# Editing a minibinder against serine O-acetyltransferase

The starting design is a 65-residue minibinder with three helices, and its target is a bacterial serine O-acetyltransferase. How it sits is uncertain, since the modelling cannot place it reliably on the target. All structures and outcomes here come from computation, and none has been measured in an experiment.

Target sequence: MILSLSEDKLIEYIVKQLNNFFPDKQIELTEDIKESFKLSLSRLEYCFGFIKNSAYNKEGIVTFDHLHTDQYLQFIYFWANTHWRMGYDENFSKKLGNLHRYLSGMFLSYKCALPDIFFIFHSVGTVIGNATYDNFLVISQSVTINTGDIIENIRRPILGKGLYLGTHAKIIGNQTVGDYVSIGVEATSYNNDVPSNSTIIRNEGKDIQRKRKSSSCYAQRFFNVDIQEYNYTKDMYIQKLLNRK

Starting binder: GHVYTDEEKHEIRKRARELAKKYGLLSKVVTITENLEEFAEKKPSKEEVEEFFKAFEEYLKKNAQ

Each trial edits the baseline, meaning the best design so far, and is compared with it. Edits are always to the binder, and target residues are identified as such.

## Trial 1: K42→R

With K42→R in helix 2, the design is likely a poorer binder than the baseline. Arginine keeps the positive charge but spreads it over a larger group. Neither version has a dependable placement on the target, so contacts cannot explain the difference. K42 stays.

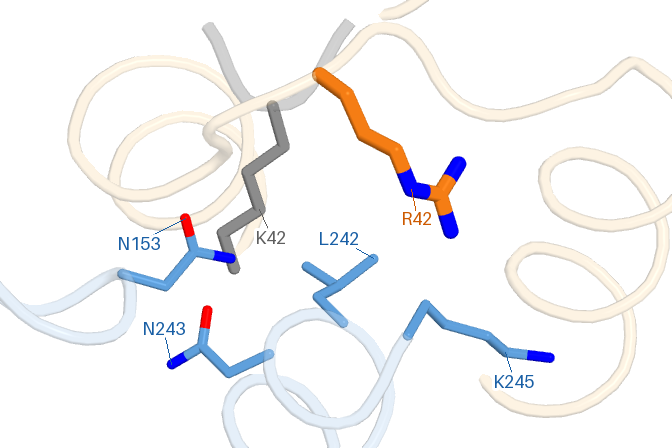
K42→R near target N153, L242, N243 and K245, with the old side chain in gray, the new one in orange and target residues in blue. In every panel, a dashed line is a polar contact in that particular model; only those that persist from model to model count as bonds in the text.

## Trial 2: R13→I

The R13→I variant's affinity probably sinks below that of the baseline. A long, charged side chain in helix 1 becomes a shorter, branched hydrocarbon. The binder's position is unresolved before and after, so no particular interaction can be blamed. The edit is dropped.

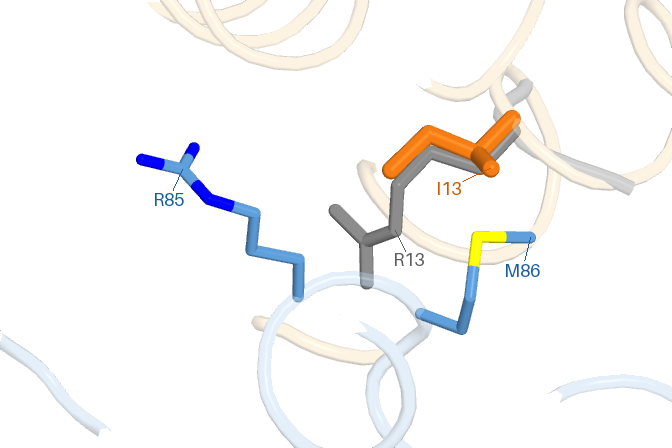
R13→I with target R85 and M86, the old binder superimposed on the new pose.

## Trial 3: L26→R and E41→I

Carrying L26→R and E41→I, the binder is predicted to be weaker than the baseline. Both edits lie in helix 2, and both make the net charge more positive. With no trustworthy pose and neither edit tested alone, their effects cannot be separated. Neither is kept.

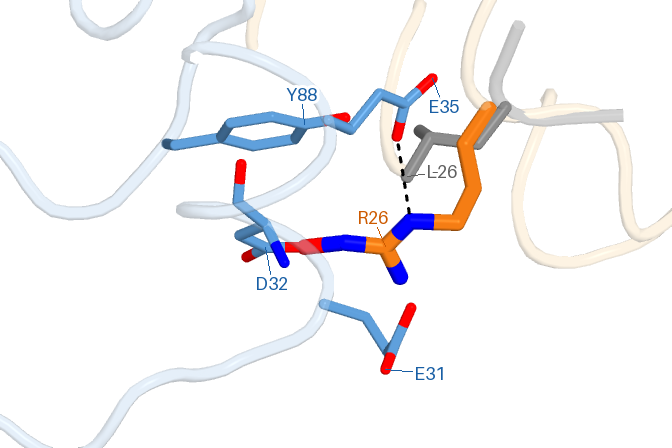
L26→R with target E31, D32, E35 and Y88, the old binder overlaid on the new pose.

## Trial 4: L26→H

The edit is L26→H, and the predicted outcome for binding is a decline. Histidine puts a polar ring where leucine offers a purely hydrophobic surface. The arrangement of the complex remains uncertain, leaving the cause open. L26 is retained.

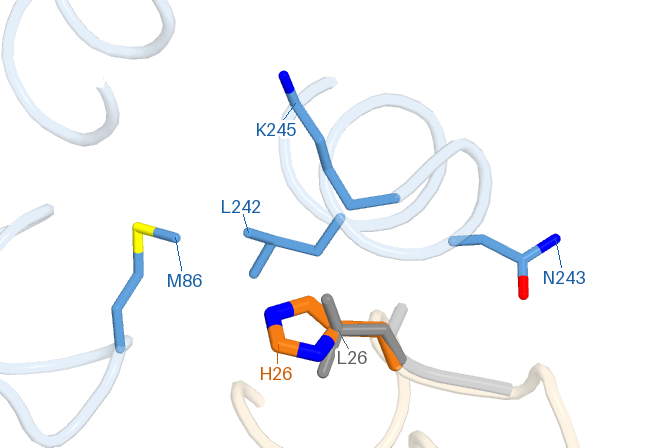
L26→H with target M86, L242, N243 and K245, the old binder aligned to the new pose.

## Trial 5: E34→W

E34→W likely makes a poorer binder than the baseline. Helix 2 loses a negative charge and gains a bulky aromatic side chain. Again there is no reliable interface to inspect, and the starting design remains the baseline.

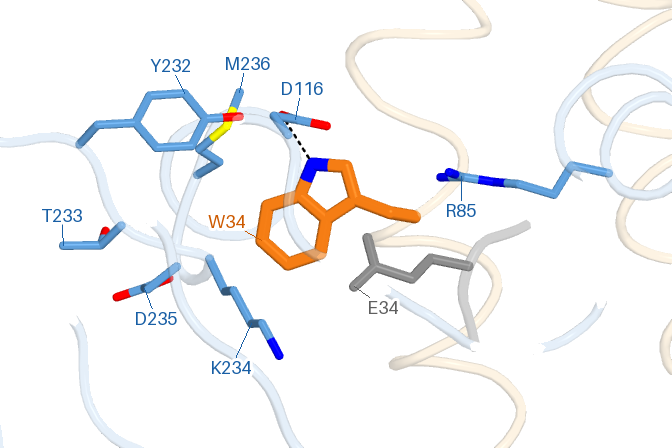
E34→W with target R85, D116 and the stretch from Y232 to M236.

## Trial 6: A55→I

The A55→I variant's predicted affinity rises far above that of the baseline. The binder now has a well-defined placement, with I55 in helix 3 resting against target L241 and R244. Isoleucine offers more hydrophobic surface than alanine, which may help this particular sequence settle against the leucine and the arginine's hydrocarbon stem. A55→I is carried forward.

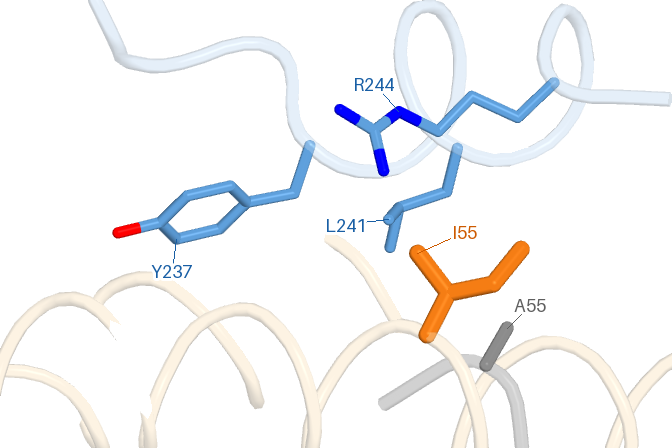
A55→I beside target Y237, L241 and R244.

## Trial 7: F52→A

Carrying F52→A, the binder is expected to be far weaker than the baseline. F52, in helix 3, makes no consistent contact with the target, yet the pose becomes uncertain without its ring. Direct contacts do not explain this. The ring may support the binder's own packing among its present neighbours. The baseline is unchanged.

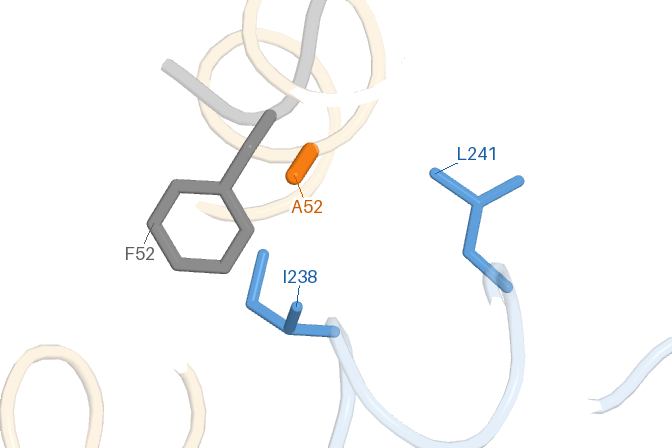
F52→A with target I238 and L241.

## Trial 8: F56→L

The next edit is F56→L, and the computed outcome for binding is an improvement. F56 in helix 3 has no steady partner on the target, while the smaller leucine just grazes target I238. Elsewhere, binder E34 comes near target D116, a normally unfavourable pairing of negative charges.

These contacts hardly account for the gain, which may instead reflect a better fit among the binder's helices. F56→L joins A55→I in the baseline.

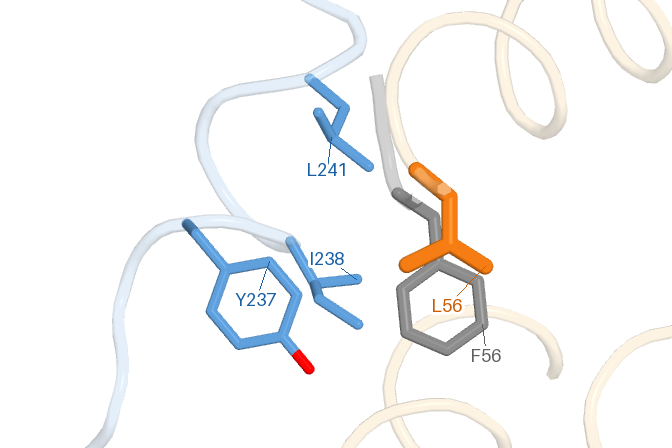
F56→L near target Y237, I238 and L241.

## Trial 9: L26→Y

With L26→Y, the design is likely a much poorer binder than the baseline. L26 lies against target M86, a natural hydrophobic pairing, whereas the tyrosine variant cannot be placed with confidence. Arginine, in a paired edit, and histidine also fare worse here, suggesting a preference for a compact, nonpolar side chain. L26 stays.

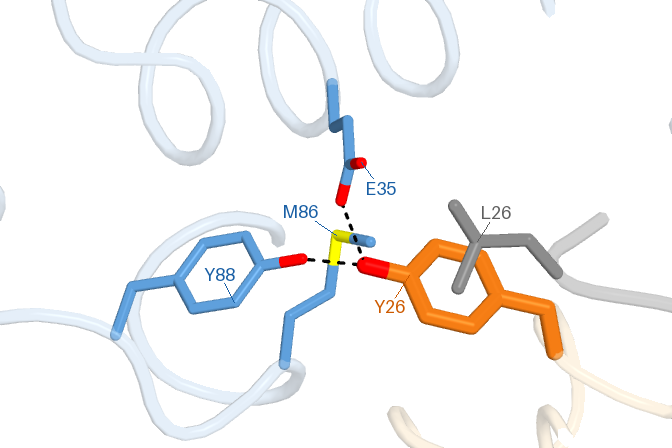
L26→Y with target E35, M86 and Y88.

## Trial 10: L56→K

The L56→K variant's predicted affinity sinks far below that of the baseline. Leucine lightly touches target I238, and with lysine the binder has no settled position. A charge is probably costly in these hydrophobic surroundings, whether it disturbs the interface or the binder's own core. The edit is discarded.

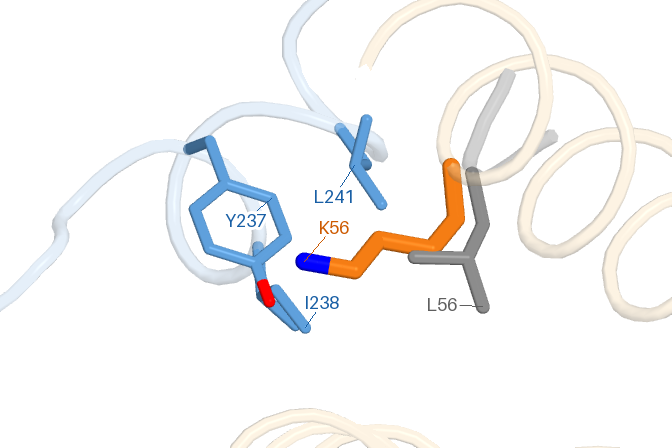
L56→K with target Y237, I238 and L241, the variant superimposed on the earlier design's pose.

## Trial 11: I55→A

Carrying I55→A, the design is predicted to bind about as well as the baseline. Alanine still meets target L241, as isoleucine does.

This reverses the edit of trial 6 without undoing its large gain. The difference is that L56 is now present, and it apparently makes the extra bulk at position 55 unnecessary. An edit's value can thus depend on its neighbours. With no advantage to switching, the baseline keeps I55.

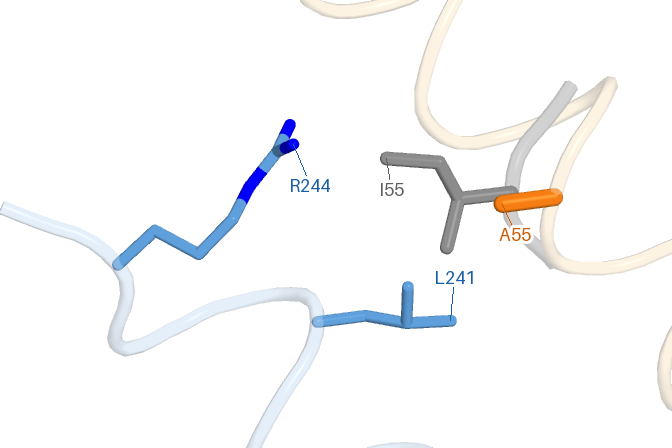
I55→A beside target L241 and R244.

## Trial 12: K42→A

The binder receives K42→A, and the modelled outcome for binding is a decline. Both side chains contact target N153. Farther away, binder K28 loses its salt bridge to target D235, while binder E34 is no longer close to the like charge of target D116. The lost attraction may outweigh the relieved repulsion, though that would not explain the earlier result with arginine. K42 is kept.

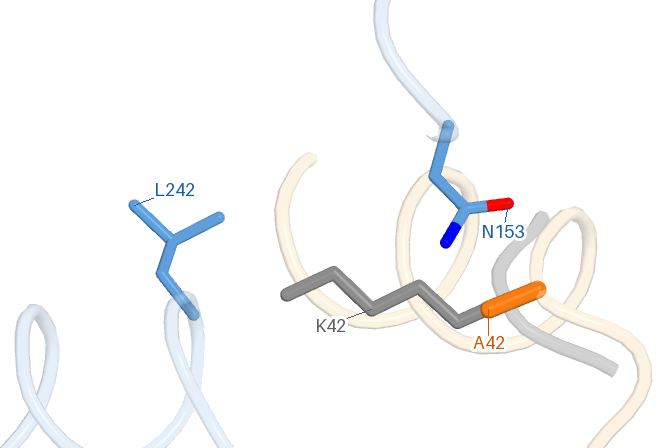
K42→A with target N153 and L242.

## Trial 13: E34→F

E34→F likely gives a far poorer binder than the baseline. E34 lies along target R85 and forms salt bridges with target R85 and K234, despite the nearby negative charge of target D116. With phenylalanine, no dependable pose remains. Together with the tryptophan result, this suggests that the site suits an acidic side chain better than an aromatic one. E34 stays.

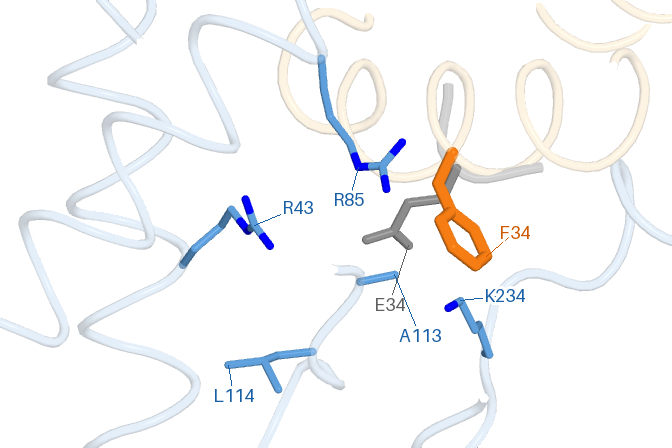
E34→F with target R43, R85, A113, L114 and K234, the variant overlaid on the earlier design's pose.

## Trial 14: F39→L and F52→A

With F39→L and F52→A together, predicted affinity rises above that of the baseline. Beforehand, F39 in helix 2 rests on target L242, and F52, in this baseline, rests on target I238. Afterwards, L39 and A52 each only brush target L242, and binder E34 is no longer close to target D116.

Smaller side chains may let the helices seat more comfortably. F52→A alone is strongly unfavourable in trial 7, but positions 39 and 56 both differ now, so neither new edit can take the credit alone. Both are carried forward.

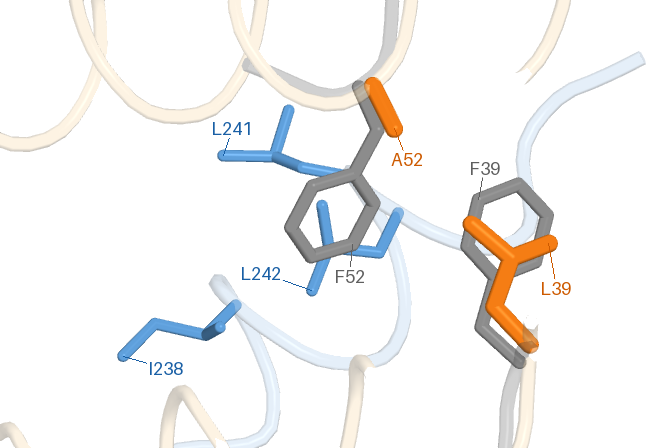
F39→L and F52→A with target I238, L241 and L242.

## Trial 15: E34→D and N35→F

Carrying E34→D and N35→F, the binder is expected to be much weaker than the baseline. E34 lies against target R85 and pairs with target K234. The shorter aspartate forms salt bridges with both but gives up the packing. F35 meets target I238, Q239 and L242, just as N35 does.

Next door, binder T33 loses its hydrogen bond to the backbone of target R85. Shorter reach or added bulk may displace helix 2, but the paired edit cannot show which. Neither is kept.

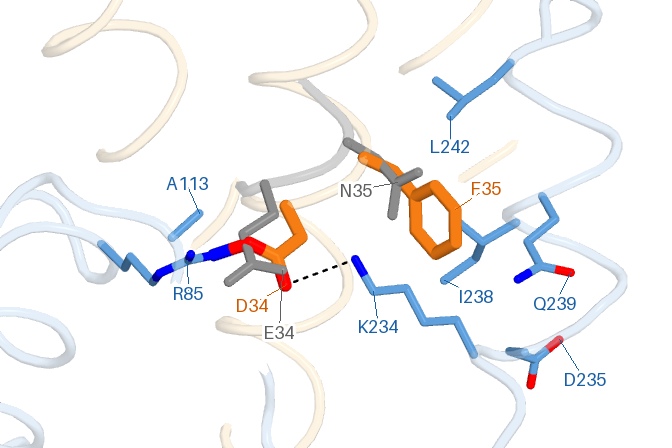
E34→D and N35→F with target R85, A113, K234, D235, I238, Q239 and L242.

## Trial 16: R13→M

The edit is R13→M, and the predicted outcome for binding is a large decline. Methionine preserves the packing against target W84 and R85 but cannot donate arginine's hydrogen bond to the W84 backbone.

Other contacts shift too. Binder R17 and T33 lose hydrogen bonds to the backbone of target G87 and R85, respectively, and binder N35 leaves target Q239. In exchange, binder D6 forms a salt bridge with target K111, and binder H10 leans on target W84 and hydrogen-bonds to its backbone. These gains apparently fall short, suggesting that R13 helps align the wider interface. Isoleucine, tried earlier, also lacks a side-chain donor. R13 stays.

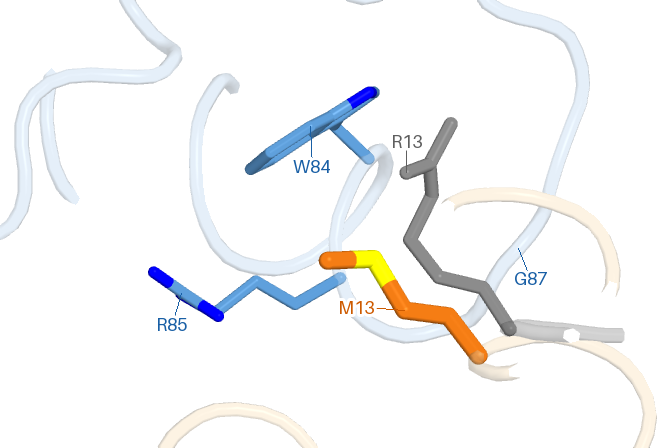
R13→M beside target W84, R85 and G87.

## The best design

The design from trial 14 ranks highest. It carries F39→L, F52→A, A55→I and F56→L, has a confidently modelled interface, and is predicted to bind far better than the start.

Final binder: GHVYTDEEKHEIRKRARELAKKYGLLSKVVTITENLEELAEKKPSKEEVEEAFKILEEYLKKNAQ

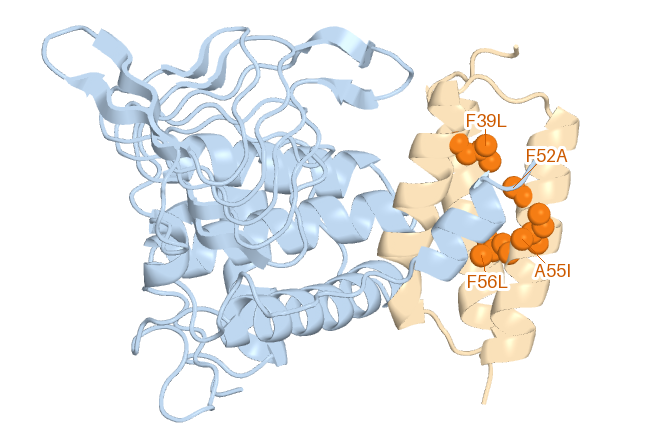
The whole final complex, with the target in pale blue, the binder in pale orange and side chains that differ from the start as orange spheres.

## What this target wants from a binder

Along target W84 to G87, the predictions favour side chains that donate hydrogen bonds to the backbone, supplied by binder R13, R17 and T33. Target M86 is met by the aliphatic binder residues L26 and V29. Complementary charges add to these contacts: binder E34 pairs with target K234, binder K28 with target D235, and binder K21 with target E35. Of these binder positions, only 13, 26 and 34 are tested by edits.

Target Y237 to L242 offers a largely hydrophobic surface, covered by binder I32, N35, L36, I55 and Y59, with hydrogen bonds from binder E38 to target Q239 and from binder Y59 to target D235. Beside this patch, the predictions favour binder L39, A52 and L56 in combination over phenylalanines. Position 55 accepts alanine or isoleucine in the L56 design tested, and position 42, against target N153, does better with lysine than with arginine or alanine.

The predictions argue against hydrophobic replacements for R13, polar rings at position 26, aromatics at 34, lysine at 56, and D34 combined with F35. They favour judging positions 39, 52, 55 and 56 as a group, because the same edit there can fare very differently as its neighbours change.